# Varying a minibinder against Arabidopsis CML33

The target is the probable calcium-binding protein CML33 from Arabidopsis thaliana.

Target sequence: MNNMSLSDIFERFDTSKDGKISWEEFRDAIHALSPSIPSEKLVEMFIQLDTNGDGQVDAAKFASCMDQTAQSSGGDVEKELKDAFKLYDINCDGKISANELHVVMTRLGEKCTVESCVGMVQAIDVDGDGYIRFVGV

Starting binder sequence: PSKADILISKFNDTLQKIKNLIDSDLPPGEAIRVFTMIFFELMNAFFEGKALHKELKRLGDKKSLKEVRAARKEINQVLRFAIRIVKKALN

All structures and binding changes here are computed predictions, not measurements.

1. The first variant combines K73L, R80L and L90Y in binder helix 3. K73 and R80 form salt bridges with target D67 and E80, respectively, while L90 lies against target L87, Y88, V104 and L108. When these edits are modeled, the complex is essentially unaffected, so the starting design remains the parent. Both salt bridges disappear, but L80 rests against target T69, A70 and V77, and Y90 keeps most of its neighbors. Nonpolar contact may offset the lost charge pairs.

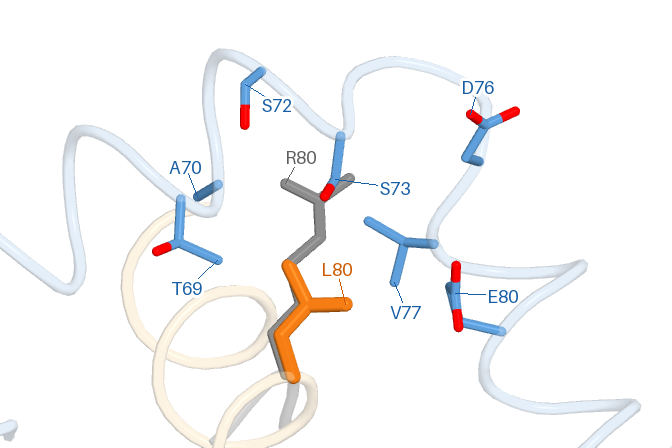
R80L near target T69, V77 and E80, with the old side chain gray, the new one orange and target residues blue. The close-ups each come from a single predicted structure, whose polar contacts are dashed; the text counts only contacts that most of the models share.

2. Q77L and V78M alter neighbors in helix 3. Q77 touches target L6 and M66 and hydrogen-bonds to D67, while V78 meets target M4, L6 and I9. Predicted affinity increases, and this variant becomes the parent. L77 keeps the same partners without the hydrogen bond, M78 adds target S5, and binder F81 gains target I9 and F62. More nonpolar bulk probably suits this largely hydrophobic patch, though neither edit is tested alone.

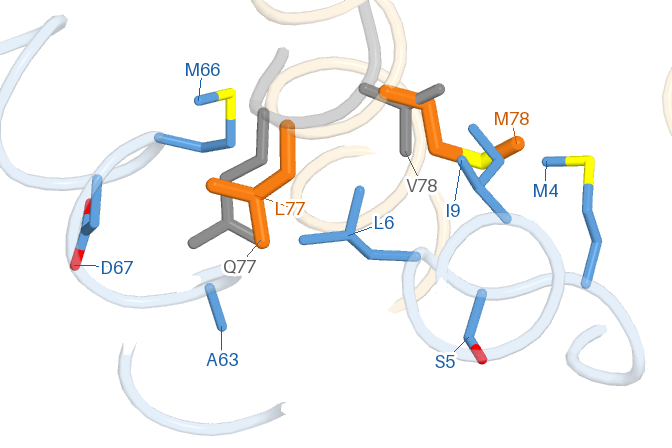
Q77L and V78M beside target M4, L6, I9, M66 and D67.

3. Next come I32T, I75V and K88A. In helix 2, I32 contacts target P35, M105 and L108 through E110. In helix 3, I75 grazes target M4, and K88 meets target I37, K41 and M45 while pairing with E44. The edits likely favor complex formation slightly, and all are carried forward. T32 hydrogen-bonds to the target's L33 backbone, V75 stays peripheral, and A88 retains only target I37. The new hydrogen bond may outweigh the lost contacts.

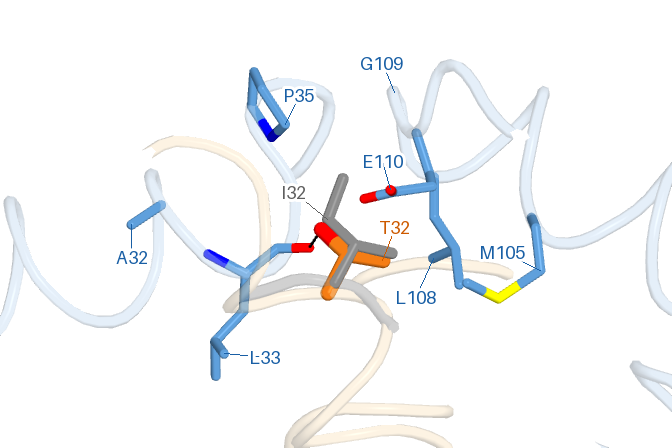
I32T among target L33, P35, M105, L108 and E110.

4. This variant carries M43K, V68L and L77R. M43, in helix 2, sits against target L81, F85 and F134; V68 brushes target M1; L77 touches target L6, M66 and D67. The variant is expected to keep roughly the parent's affinity and is set aside. K43 retains methionine's neighbors and hydrogen-bonds to the target backbone at R133 and F134. L68 settles against target M1, and R77 pairs with target D67. The long charged side chains seem tolerated because their stems provide contact while their tips find polar partners.

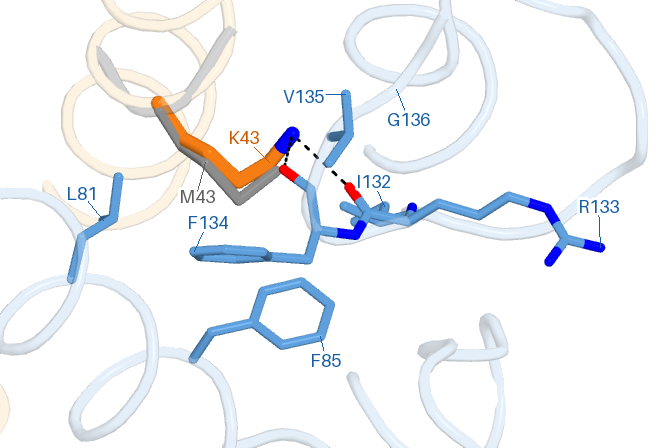
M43K beside target L81, F85, R133 and F134.

5. Q16S in helix 1 joins R33Y, M43V and N44L in helix 2. Q16 skims target N2, R33 touches target M120, M43 meets target L81, F85 and F134, and N44 hydrogen-bonds to the target's I124 backbone. The variant is predicted to be a far worse binder than the parent, which stays. Although Y33 adds target M105 and S116, V43 loses both phenylalanines and L44 loses the hydrogen bond; S16 remains marginal. Shortening residue 43 and removing the amide at 44 are plausible causes, but their effects cannot be separated.

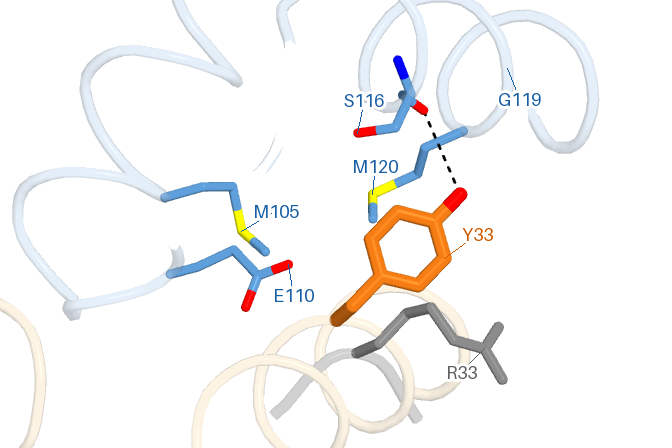
R33Y near target M105, S116 and M120.

6. R84M, V86I and A88L cluster late in helix 3. R84 hydrogen-bonds to target Q48 and T69, V86 touches target A84 and Y88, and A88 meets target I37. When the edits are modeled, the complex is about as stable as before, and the parent is kept. M84 and L88 both reach target M45, but arginine's hydrogen bonds vanish and I86 loses target A84. The gains and losses may cancel.

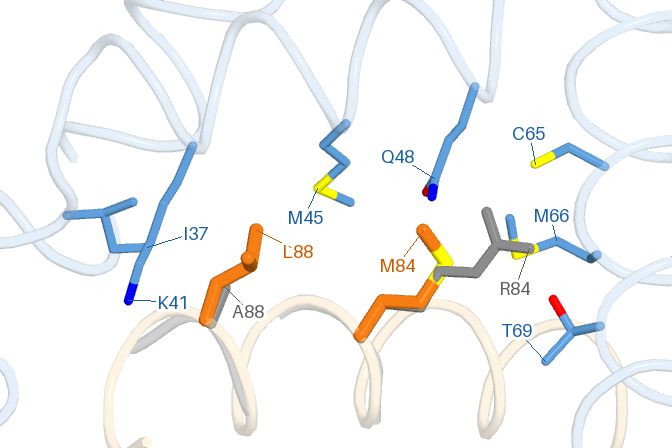
R84M and A88L with target I37, K41, M45, Q48 and M66.

7. Here R84M accompanies T36V and F47H in helix 2. T36 contacts target Y88, M105 and M120, F47 lies against target E78, F134 and V135, and R84 bonds to target Q48 and T69. Computed affinity decreases, so the edits are dropped. V36 keeps the same partners, M84 shifts to target M45, and H47 loses target E78 while bonding to the F134 backbone. Histidine may be too polar to replace phenylalanine here, although the other edits could contribute.

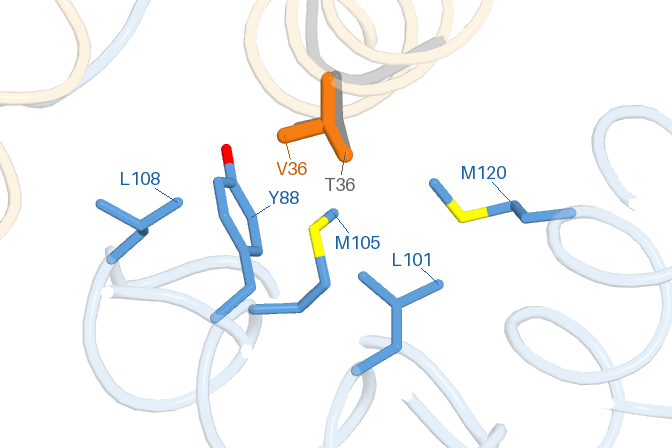
T36V among target Y88, M105 and M120.

8. A31Y, R33Y, F47K and L77P come together. A31 touches target A32, and R33 target M120; F47 meets target E78, F134 and V135, and L77 target L6, M66 and D67. The combination likely disfavors complex formation, and the parent stands. Y31 moves to target L33 and Y33 broadens its contacts, but K47 gives up target E78 and V135 despite new backbone hydrogen bonds, and P77 hardly reaches its neighbors. Proline probably disturbs helix 3, and a polar residue at 47 is again suspect.

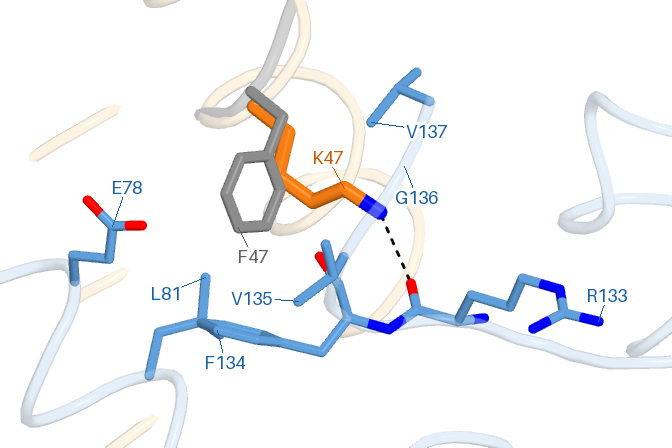
F47K near target E78, R133, F134 and V137.

9. The next edits are S24W and F39L. Loop residue S24 hydrogen-bonds through its backbone to target R12, while F39 in helix 2 spans target L81, A84 and Y88. The variant is expected to lose affinity and is not kept. W24 preserves the backbone bond, which needs no particular side chain, whereas L39 reaches only target Y88. Leucine probably underfills the space the ring occupies, though a cost from tryptophan cannot be excluded.

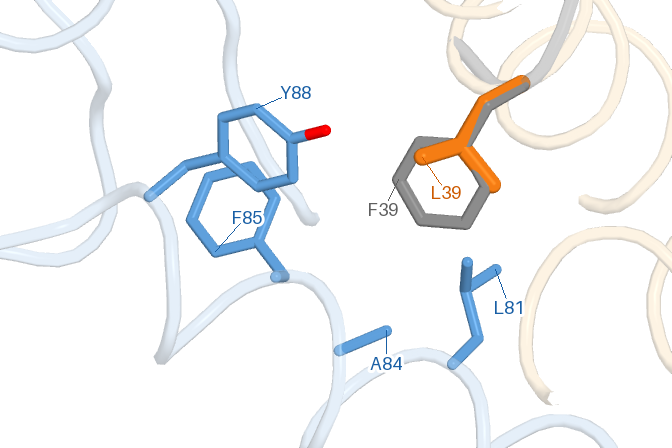
F39L beside target L81, A84, F85 and Y88.

10. A31P, R33K and E41Q in helix 2 are combined with A88L. A31, R33 and A88 touch target A32, M120 and I37, respectively, and E41 only skirts target A123 and I124. The variant is predicted to bind about as well as the parent, which is retained. P31 adds target L33, K33 and Q41 hydrogen-bond to target S116 and A123, respectively, and L88 adds target K41 and M45. These contacts do not explain the absence of a gain. Proline may be tolerated because it sits near the start of its helix.

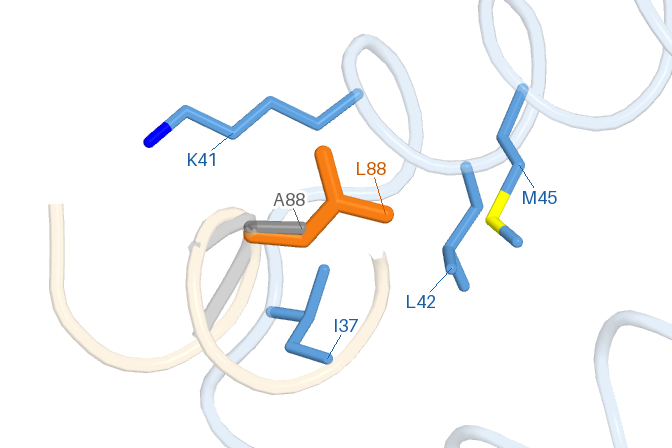
A88L with target I37, K41 and M45.

11. This variant brings R33Y, F47L and M78W. R33 contacts target M120, F47 meets target E78, F134 and V135, and M78 lies along target M4, S5, L6 and I9. Modeling the edits leaves the complex's stability about the same, and the parent is unchanged. Y33 again adds target M105 and S116, L47 touches target F134 and G136, and W78 keeps only target I9 as helix 1 contacts rearrange. Compared with histidine and lysine, leucine suggests that hydrophobicity matters more than a ring at 47.

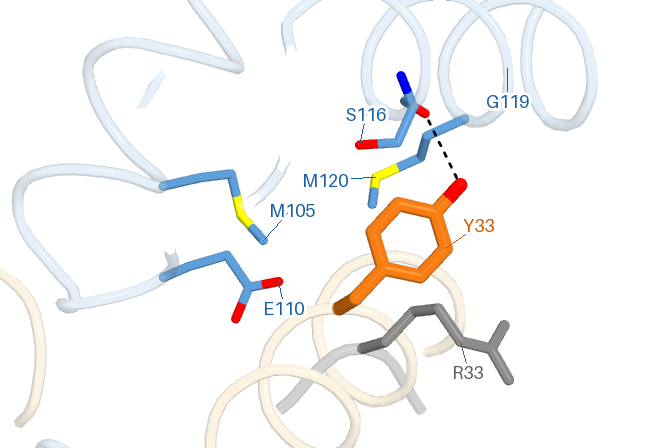
R33Y alongside target M105, E110, S116 and M120.

12. T32N, E74N and R80M alter hydrogen-bonding residues. T32 bonds to the target backbone at L33, and E74 at L6; R80 bonds to target S73, pairs with E80 and touches T69, A70 and V77. Predicted affinity decreases, and the parent stays. N32 bonds to target E110 instead and loses M105, N74 switches to the target's M4 backbone, and M80 touches only target V77 and E80. Displaced hydrogen bonds and thinner contact may be responsible, since variant 1 loses the same salt bridge without a net cost.

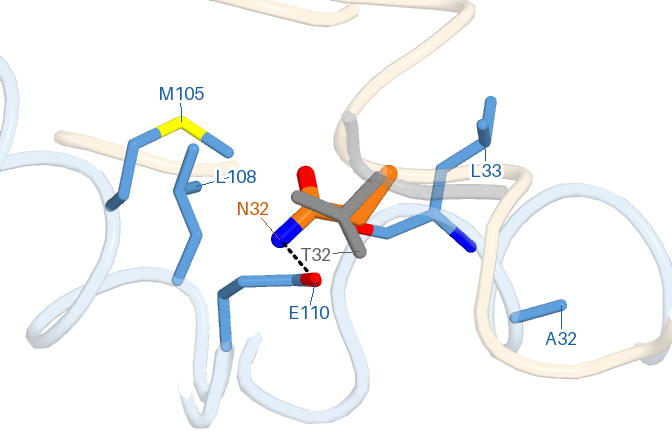
T32N among target L33, M105, L108 and E110.

13. V68K and K87H lie far apart on helix 3. V68 grazes target M1, and K87 has only glancing contact with target K41, E80, D83 and L87. The edits likely leave complex formation unaffected and are not adopted. K68 scarcely reaches target N2, while H87 rests against target D83 and L87. Both positions seem too peripheral to matter much.

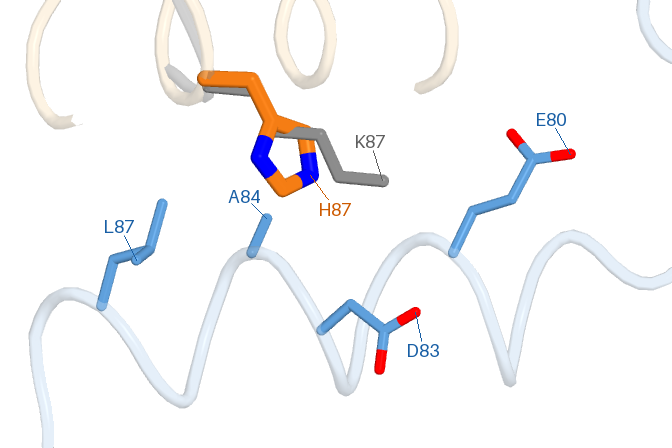
K87H near target E80, D83 and L87.

14. L26P, M43K, E48I and R84M span a loop and helices 2 and 3. L26 touches target R12, M43 meets target L81, F85 and F134, E48 brushes target V126, and R84 bonds to target Q48 and T69. The variant is expected to gain affinity and becomes the parent. K43 again adds bonds to the target's R133 and F134 backbone, I48 reaches target V137, M84 meets target M45, and P26 largely withdraws from target R12. K43 and I48 may together secure the target's C-terminal tail. However, M43K and R84M also appear in variants without a gain, so no single edit earns the credit.

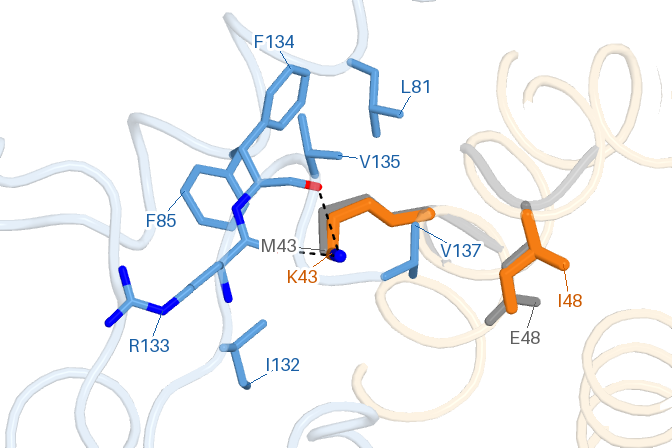
M43K and E48I with target L81, F85, R133, F134 and V137.

Variant 14 is the best overall and is predicted to bind far better than the start. It carries L26P, I32T, M43K, E48I, I75V, Q77L, V78M, R84M and K88A.

Final binder sequence: PSKADILISKFNDTLQKIKNLIDSDPPPGEATRVFTMIFFELKNAFFIGKALHKELKRLGDKKSLKEVRAARKEVNLMLRFAIMIVKAALN

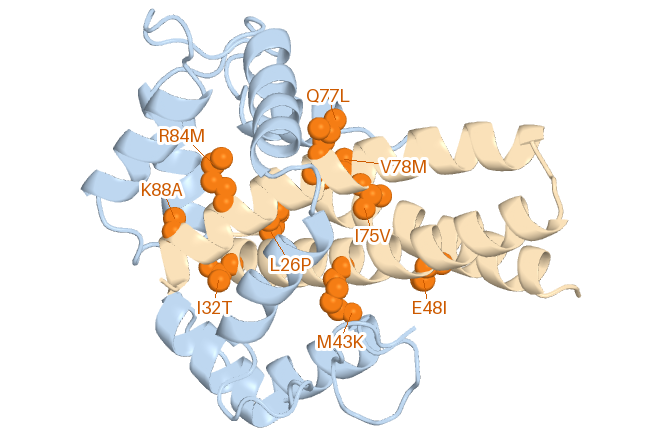
The final complex, with the target pale blue, the binder pale orange and side chains that differ from the start as orange spheres.

The predictions favor a broad hydrophobic face on binder helices 2 and 3, although grouped edits make each position's preference an inference. On helix 2, F39 and the unedited F40 cover the target surface around L81, F85 and Y88, and position 47 appears to need a nonpolar side chain against target F134. On helix 3, L77, M78 and the unedited F81 engage target L6, I9 and M66. Isoleucine at 48 extends the face to the target's tail.

Polar groups fit where they reach target backbone without sacrificing much surrounding contact, as with binder T32, K43 and N44. Binder positions 33, 68, 87 and 88 look permissive. The predictions argue against shortening the side chains at 39 or 43, placing a polar residue at 47, introducing proline in the middle of helix 3, or disrupting the hydrogen bonds made by 32, 44 and 74.